Editing a minibinder against futalosine hydrolase

The target is futalosine hydrolase from Desulfoluna: MSPILILAAVHAELAPMLARLDSPEPMNIAGRTAFTATMGNKKLIALVGGPGAVNTAQALTAAIEHLSPSLIVQTGCAGGFAEAGVSVGDVAVATEEIDIHMGLEADTEEKSVRLAPLPFALMERNGKEYRHRFLLDRDLAGDAMAAIRNRGLSGFHLHKGSFVSGSTITATQARAKSLFTLYCPVMESMEGAAAAHIALHYGIPFLEIRGASNLVGARNRDAWNLPLAFENSCACLMAVLQETM

The starting binder is: DDDEQLNQTLLLILLALGDDDDDLRSPEMIEAAKKLIAQFYPPGDPNFDKVLKMYKDFADEYAKENS

Predicted structure:
């Protein structure tokens, strides 16, 4: 039975799900901590992939080659875009992943977050070329949204939209506004574009669900709520896993 | 391993604290770090003390590198 692979950057992002599973067993995949469990007739592998694109690409590639998963789900926390209507504790399902650090920098001295696309594809699959945007499976995202809504979870709002991924964490309102103007994203993280890229390369269905631990912009550490983000993202993930298959 | 989970916890704490303060060693920043650590390990848990020590060691090294 091909497993469903659950990927997060750090253990804390998986911990609420692991606590709700029946007797998860530790395992190792290419130097990465993972856990195996069953849920009904489904085999789950929860993988701690490490933060950022390089760690994610290494961990996910190794897991795919070892396990041949039937579905990959990227989860974890993220920064929510207040202009998209996201509040701390809200959950979003990705419809697109955008690598905001992949492209051609403008040849001006003006600072800009805008990048032109590379003049070559980074990947091609089924006649489609991908550069810095990875359009995700909308039917899968829609099914995930429906599964979460059917569960009747409360205390937060559920969103659907584009996610941005980068190698920095936005620290200013000006950058947050620029990113929102350019991409209209709902979430910012460090792993999603890499995970989407690898999943598409292998042709494996990919879903991304994240909880907002903070709002993108000027940092306000008193407004961060990491346990709430982990709890809510894991609750939504469990709803999807229970309704899927 | 527990050390890997503790390092990952420290990463999340540093991420949440940000860079809007000049001195991570200040009493204010140490108290903010304690509150964030408590989100993962309550006071009295051995891991609370371990992560707090790791934070203080990082703050000392950070001050040396950014003086």
């Amino acid at each position: 039975m091909s497993p469903i692979l659950i990927l997060a950057a750090v253990h804390a992002e998986l911990a609420p799900m692991l606590a709700r599973l029946d007797s998860p067993e530790p395992m190792n995949i290419a130097g990465r901590t993972a856990f195996t469990a069953t849920m009904g007739n489904k085999k789950l592998i929860a993988l701690v992939g490490g933060p950022g694109a390089v760690n994610t690409a290494q961990a996910l590639t190794a897991a795919i080659e070892h396990l041949s998963p039937s579905l990959i789900v990227q989860t974890g926390c993220a920064g929510g875009f207040a202009e998209a209507g996201v509040s701390v504790g809200d959950v979003a399902v990705a419809t697109e992943e955008i690598d905001i650090h992949m492209g051609l920098e403008a040849d001006t001295e003006e600072k800009s977050v805008r990048l032109a696309p590379l003049p070559f594809a980074l990947m091609e699959r089924n006649g489609k070329e991908y550069r810095h945007r990875f359009l995700l499976d909308r039917d899968l995202a829609g099914d995930a949204m429906a599964a979460i809504r059917n569960r009747g979870l409360s205390g937060f709002h559920l969103h659907k939209g584009s996610f941005v991924s980068g190698s920095t964490i936005t620290a200013t309102q000006a950058r947050a506004k620029s990113l929102f103007t350019l991409y209209c994203p709902v979430m910012e993280s460090m792993e999603g574009a890499a995970a989407a890229h690898i999943a598409l390369h292998y042709g494996i269905p990919f879903l991304e669900i994240r909880g907002a631990s903070n709002l993108v912009g000027a940092r306000n550490r008193d407004a961060w709520n990491l346990p709430l983000a982990f709890e809510n993202s894991c609750a939504c993930l469990m709803a999807v896993l229970q309704e899927t298959m | 391993d527990d050390d890997e989970q503790l390092n990952q916890t420290l990463l999340l704490i540093l991420l949440a604290l940000g860079d809007d303060d000049d001195d991570l060693r200040s009493p204010e920043m140490i108290e903010a770090a304690k509150k964030l650590i408590a989100q993962f390990y309550p006071p009295g848990d051995p891991n609370f003390d371990k992560v707090l020590k790791m934070y203080k060691d990082f703050a000392d090294e950070y001050a040396k590198e950014n003086s």

All structures and effects here come from comparing computed predictions, not from measurement.

Scored p.Leu15Met with p.Phe40Asp against the starting design, the initial reference. Predicted verdict: loss. Binder Leu15 rests on target Ile169, and binder Phe40 on target Leu226 and Phe230, but the variant cannot be placed reliably. Aspartate likely suits that hydrophobic patch poorly, though neither edit is isolated.

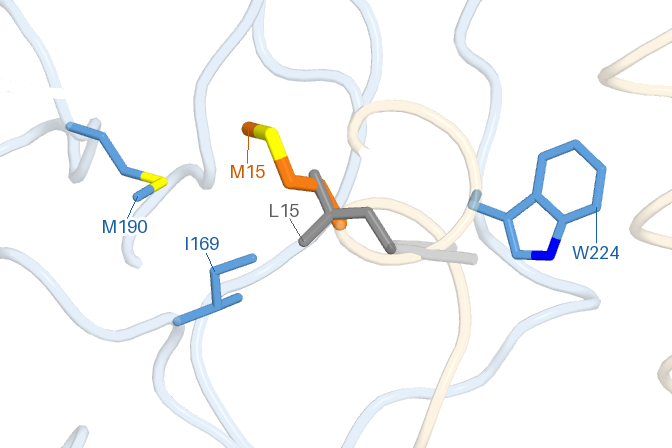
Binder edit p.Leu15Met, with the old side chain gray, the new one orange, and target Ile169, Met190 and Trp224 blue. The close-ups each come from a single predicted structure, whose polar contacts are dashed; the text follows the consensus of the predictions, so the two can differ.

Predicted binding by the p.Gln8Met, p.Leu15Arg variant trails that of the reference. Its placement is uncertain. Methionine cannot reproduce binder Gln8's hydrogen bond to the target His11 backbone, and arginine would bring charge toward target Ile169. Either could matter.

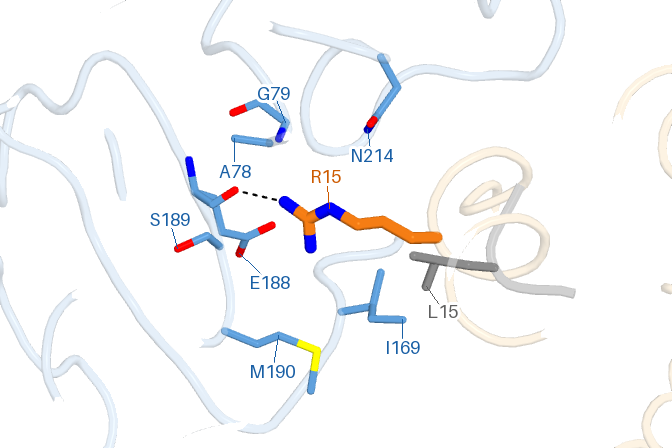
Binder edit p.Leu15Arg, with target residues including Ile169, Glu188 and Met190.

The p.Gln8Trp, p.Met29Trp variant is predicted to bind less strongly. No dependable complex emerges. Binder Gln8 lies against target Val10, and binder Met29 against target Arg221; tryptophan may be too bulky at either site.

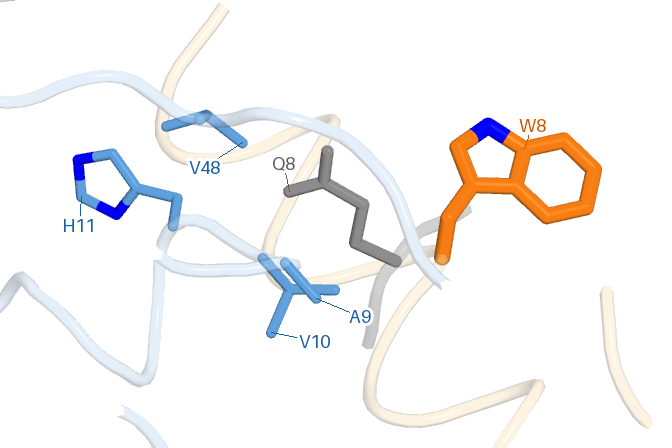
Binder edit p.Gln8Trp laid onto the reference pose, with target Val10, His11 and Val48.

I expect that p.Leu11Tyr strengthens binding. Leucine reaches only target Pro51, whereas tyrosine also reaches target Val10. The broad ring plausibly covers more of this nonpolar surface, and as the sole edit it earns the credit. The variant becomes the reference.

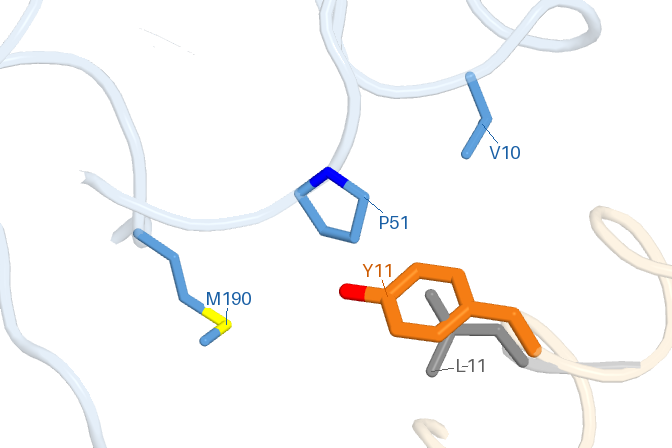
Binder edit p.Leu11Tyr, with target Val10, Pro51 and Met190.

p.Leu17Val with p.Asp22Gly: a better binder, as modelled. Binder residue 17 keeps its backbone hydrogen bond to target Arg221, while residue 22 gives up its salt bridge to that arginine. Binder Leu12 now meets target Leu226, and binder Lys35 pairs with target Asp222. A more flexible loop might let the helices settle differently, but the edits are not separated. Both carry forward.

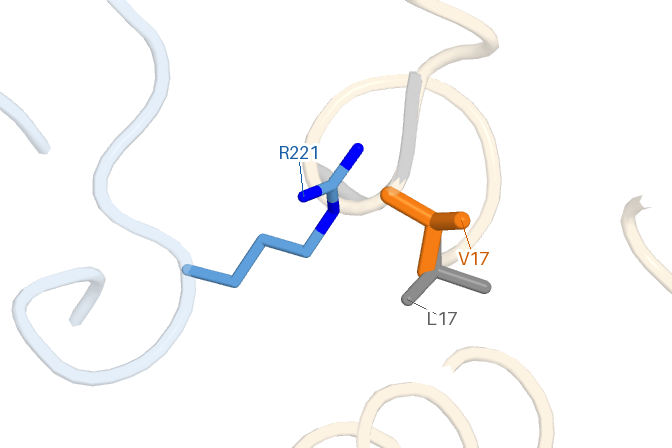
Binder edit p.Leu17Val, with target Arg221.

Scored p.Gln8Val with p.Gln39Met. Predicted verdict: a large loss. The variant has no trustworthy placement. In the reference, both glutamines hydrogen-bond to the target backbone, the first at His11 and the second at Trp224 and Leu226. Nonpolar replacements would likely leave those backbone groups without partners.

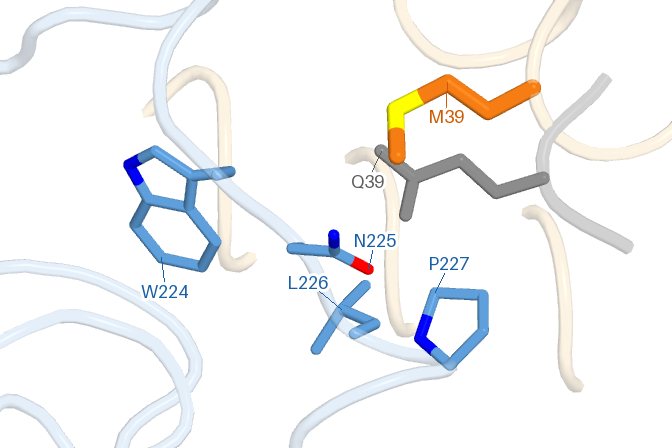
Binder edit p.Gln39Met, with target Trp224, Leu226 and Pro227.

Computed binding by the p.Gly18Phe, p.Asp21Lys variant falls far behind that of the reference. Binder Phe18 only grazes target Arg219, and binder residue 21 makes no lasting contact in either form. Target Arg221 loses its hydrogen bond from binder Val17 and its salt bridge with binder Asp20, and binder Lys35 parts from target Asp222. New contacts, including binder Glu28 pairing with target Arg221, apparently do not compensate.

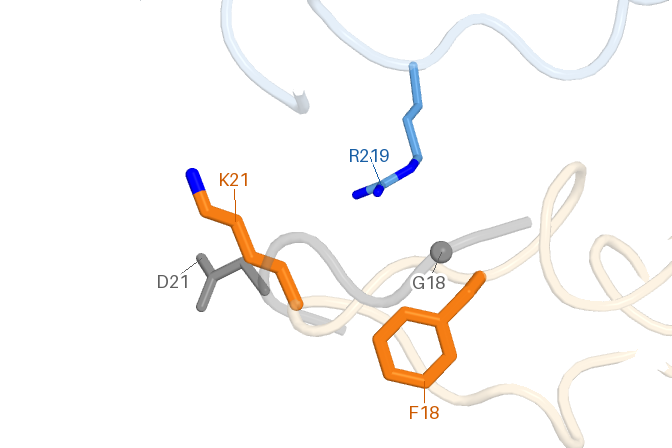
Binder edits p.Gly18Phe and p.Asp21Lys, with target Arg219.

The p.Asp3Glu, p.Glu4Gln, p.Gln8Glu variant is expected to bind more strongly. Binder Glu8 keeps glutamine's contacts and adds packing against target His11 and a hydrogen bond to the target Ala12 backbone. A carboxylate suits backbone NH groups, making this a plausible but unproven cause. Binder residue 3 stays out of contact, binder residue 4 loses its hydrogen bond to target Thr33, and some contacts elsewhere drop away. All three edits enter the reference.

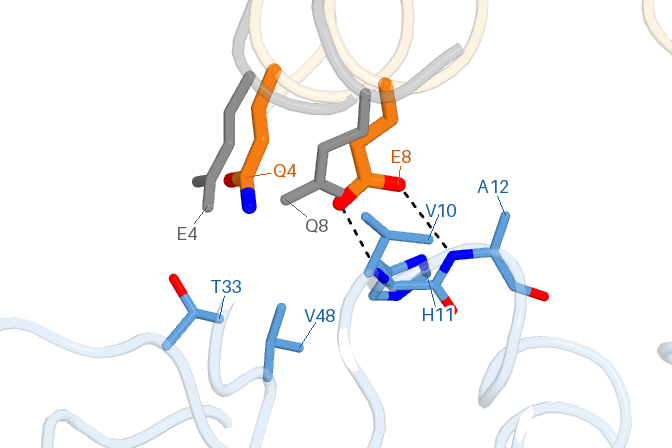
Binder edits p.Gln8Glu and p.Glu4Gln, with target Val10, His11, Ala12 and Thr33.

My expectation is that p.Tyr11Arg, p.Leu15Val and p.Met29Leu together greatly weaken binding. Arginine abandons the ring's contacts with target Val10 and Pro51, and the shorter valine only brushes target Ile169 and Trp224. Binder Leu29 still lies against target Arg221, so lost hydrophobic packing along the first helix is the likelier explanation.

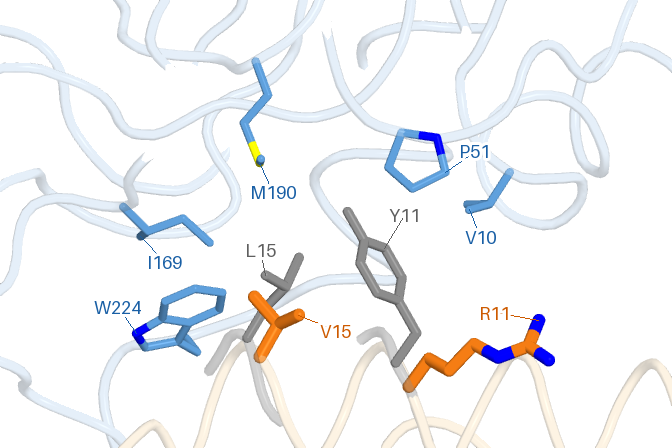
Binder edits p.Leu15Val and p.Tyr11Arg, with target Val10, Pro51, Ile169 and Trp224.

p.Gly18Phe, p.Met29Pro and p.Glu31Ala: a far worse binder in prediction. The complex is too uncertain to read. Binder Glu31 has no stable target contact to lose, but proline could distort the second helix where it meets target Arg221, and phenylalanine could constrain the preceding loop.

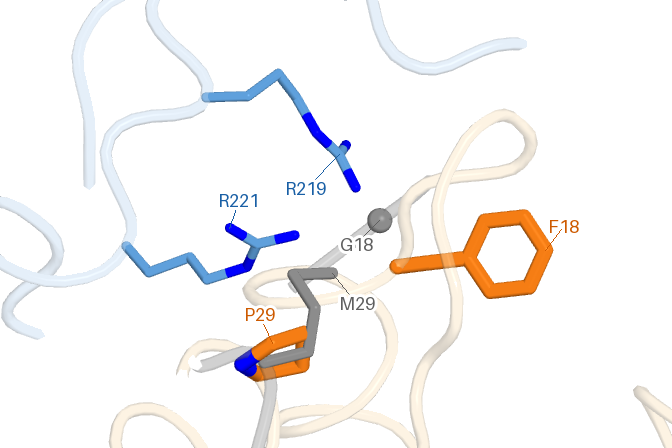
Binder edits p.Gly18Phe and p.Met29Pro, with target Arg219 and Arg221.

Scored p.Gly18Phe and p.Met29Pro with p.Asp60Glu. Predicted verdict: a large loss. Placement is again unreliable. Binder Asp60, in the third helix, does not engage the target, so suspicion falls on the two edits shared with the previous variant.

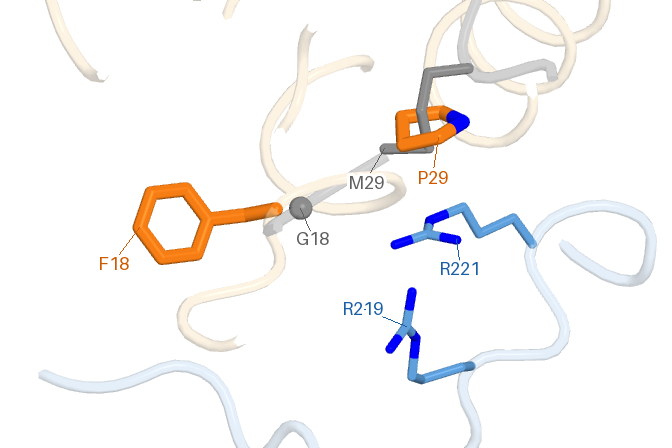
Target Arg219 and Arg221, shown with binder edits p.Gly18Phe and p.Met29Pro.

Modelled binding by the p.Met29Pro, p.Tyr41Ile variant trails that of the reference. Proline loses methionine's packing against target Arg221, and binder Glu8 loses its bond to target Ala12, although other contacts appear. Binder loop residue 41 has no persistent target contact either way, but could matter through the binder's own fold.

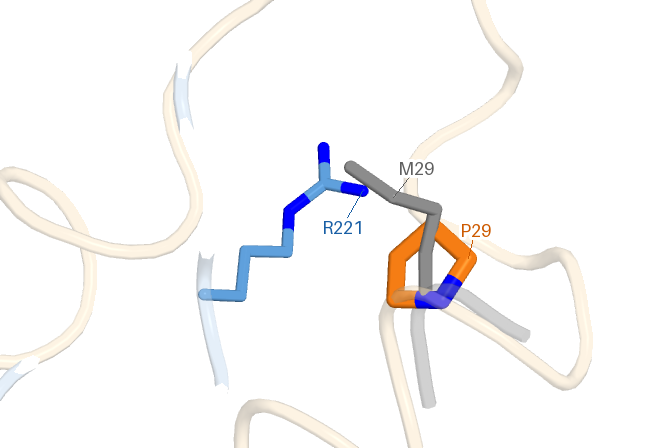
Binder edit p.Met29Pro, with target Arg221.

The p.Tyr11Met, p.Ala16Asn variant is predicted to bind much less strongly. Methionine keeps target Pro51 but misses target Val10, as leucine does. Asparagine stays against target Trp224 and adds a backbone hydrogen bond to target Arg221, yet binder Leu12 loses target Leu226 and Phe230. Added polar contacts seem a poor exchange for that packing.

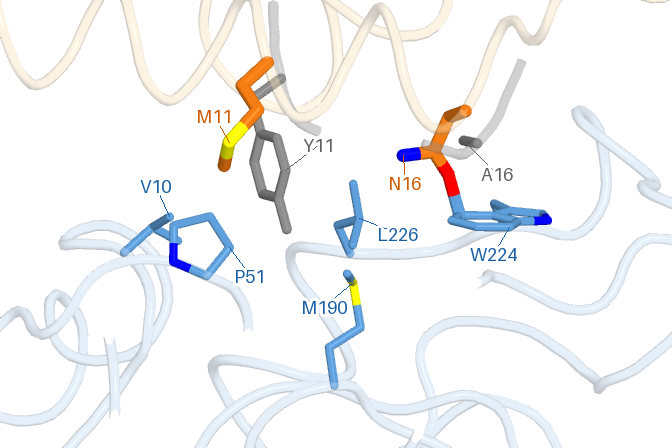
Binder edits p.Ala16Asn and p.Tyr11Met, with target Val10, Pro51, Trp224 and Leu226.

I expect that p.Gly18Phe alone weakens binding. Like glycine, the ring merely skims target Arg219. Despite gains elsewhere, binder Glu8 loses its packing on target His11 and its bond to target Ala12, and binder Lys35 loses target Asp222. Glycine may allow a loop shape that phenylalanine resists, which could also contribute to the earlier losses involving this edit.

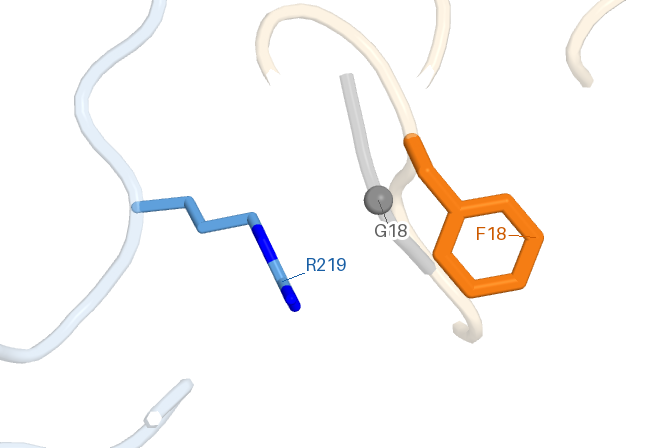
Binder edit p.Gly18Phe, with target Arg219.

p.Asp2Thr with p.Thr9Ile: a better binder, as computed. Binder residue 2 remains out of contact, and binder Ile9 gains only a light touch on target Ala12, so direct contacts explain little. Binder Gln5 now packs against and hydrogen-bonds to target His11, and binder Leu12 regains target Val10, while binder Glu8 loses its extra contacts with target His11 and Ala12. The first helix may sit a little differently. Both edits carry forward.

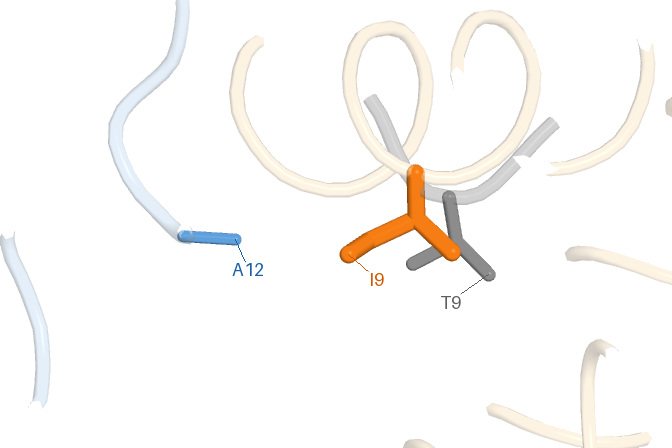
Binder edit p.Thr9Ile, with target Ala12.

Scored p.Gly22Glu with p.Tyr41Ile. Predicted verdict: a large loss. Binder Glu22 gains a salt bridge with target Arg221, binder residue 41 stays out of contact, and binder Gln5 loses its hydrogen bond to target His11. These changes hardly explain the size of the drop; loop flexibility or internal packing may be involved.

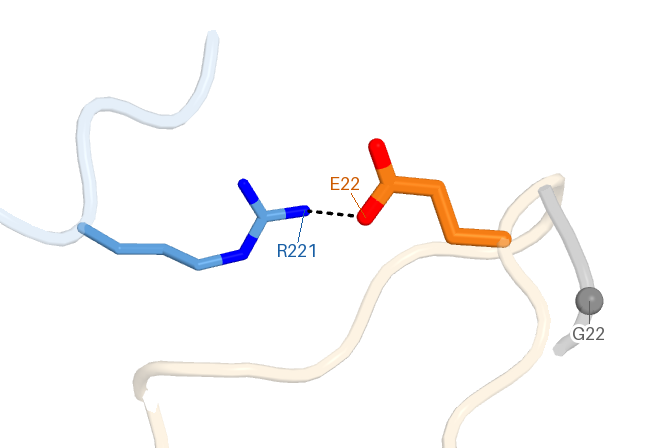
Binder edit p.Gly22Glu, with target Arg221.

Predicted binding by the p.Gln4Glu, p.Glu8Gln variant resembles that of the reference, which is retained. Binder Gln8 makes the same contacts as glutamate with target Val10 and the His11 backbone, suggesting that hydrogen bonding matters more here than charge. Binder residue 4 loses target Thr33, and binder Leu15 loses target Ile169, without evident net cost.

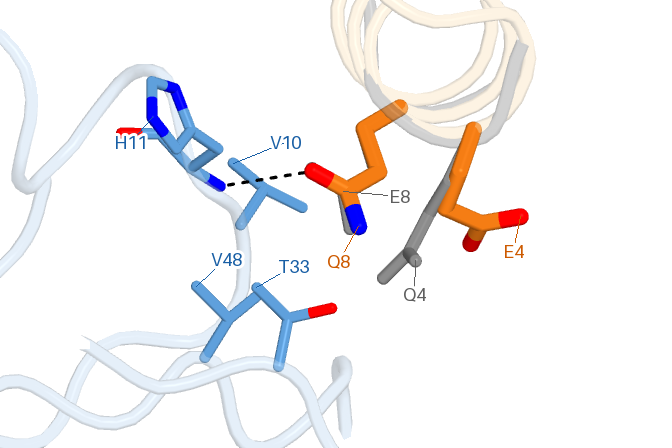
Binder edits p.Glu8Gln and p.Gln4Glu, with target Val10, His11 and Thr33.

The best design overall carries p.Asp2Thr, p.Asp3Glu, p.Glu4Gln, p.Gln8Glu, p.Thr9Ile, p.Leu11Tyr, p.Leu17Val and p.Asp22Gly. It is predicted to bind far better than the start, with a confidently modelled interface. Its sequence is: DTEQQLNEILYLILLAVGDDDGDLRSPEMIEAAKKLIAQFYPPGDPNFDKVLKMYKDFADEYAKENS

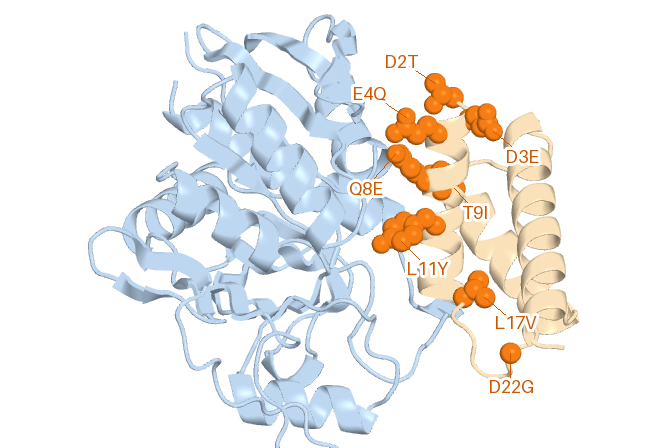
The final complex, with the target pale blue, the binder pale orange, and side chains that differ from the start as orange spheres.

The predictions favor a hydrophobic face on the binder's first helix. The clearest evidence supports tyrosine at position 11, spanning target Val10 and Pro51. Alongside it, binder Leu12 meets target Val10, Leu226 and Phe230, binder Leu15 meets target Ile169 and Trp224, and the small binder Ala16 sits against that tryptophan. From the second helix, binder Phe40 covers target Leu226, Pro227 and Phe230.

Around this face, they favor side chains that hydrogen-bond to the target backbone: glutamate or glutamine at binder position 8, and glutamine at 39. Binder Gln5 bonds to target His11, and binder Lys35 pairs with target Asp222. Target Arg221 is held by the binder's Val17 backbone, Asp20 carboxylate and Met29 side chain.

The predictions also favor glycine at binder positions 18 and 22, and disfavor phenylalanine at 18. On evidence from combined edits only, they argue against proline at 29, isoleucine at 41, asparagine at 16, charges at 11, 15 or 40, and nonpolar residues at 8 or 39. An extra salt bridge to target Arg221 does not by itself signal stronger predicted binding.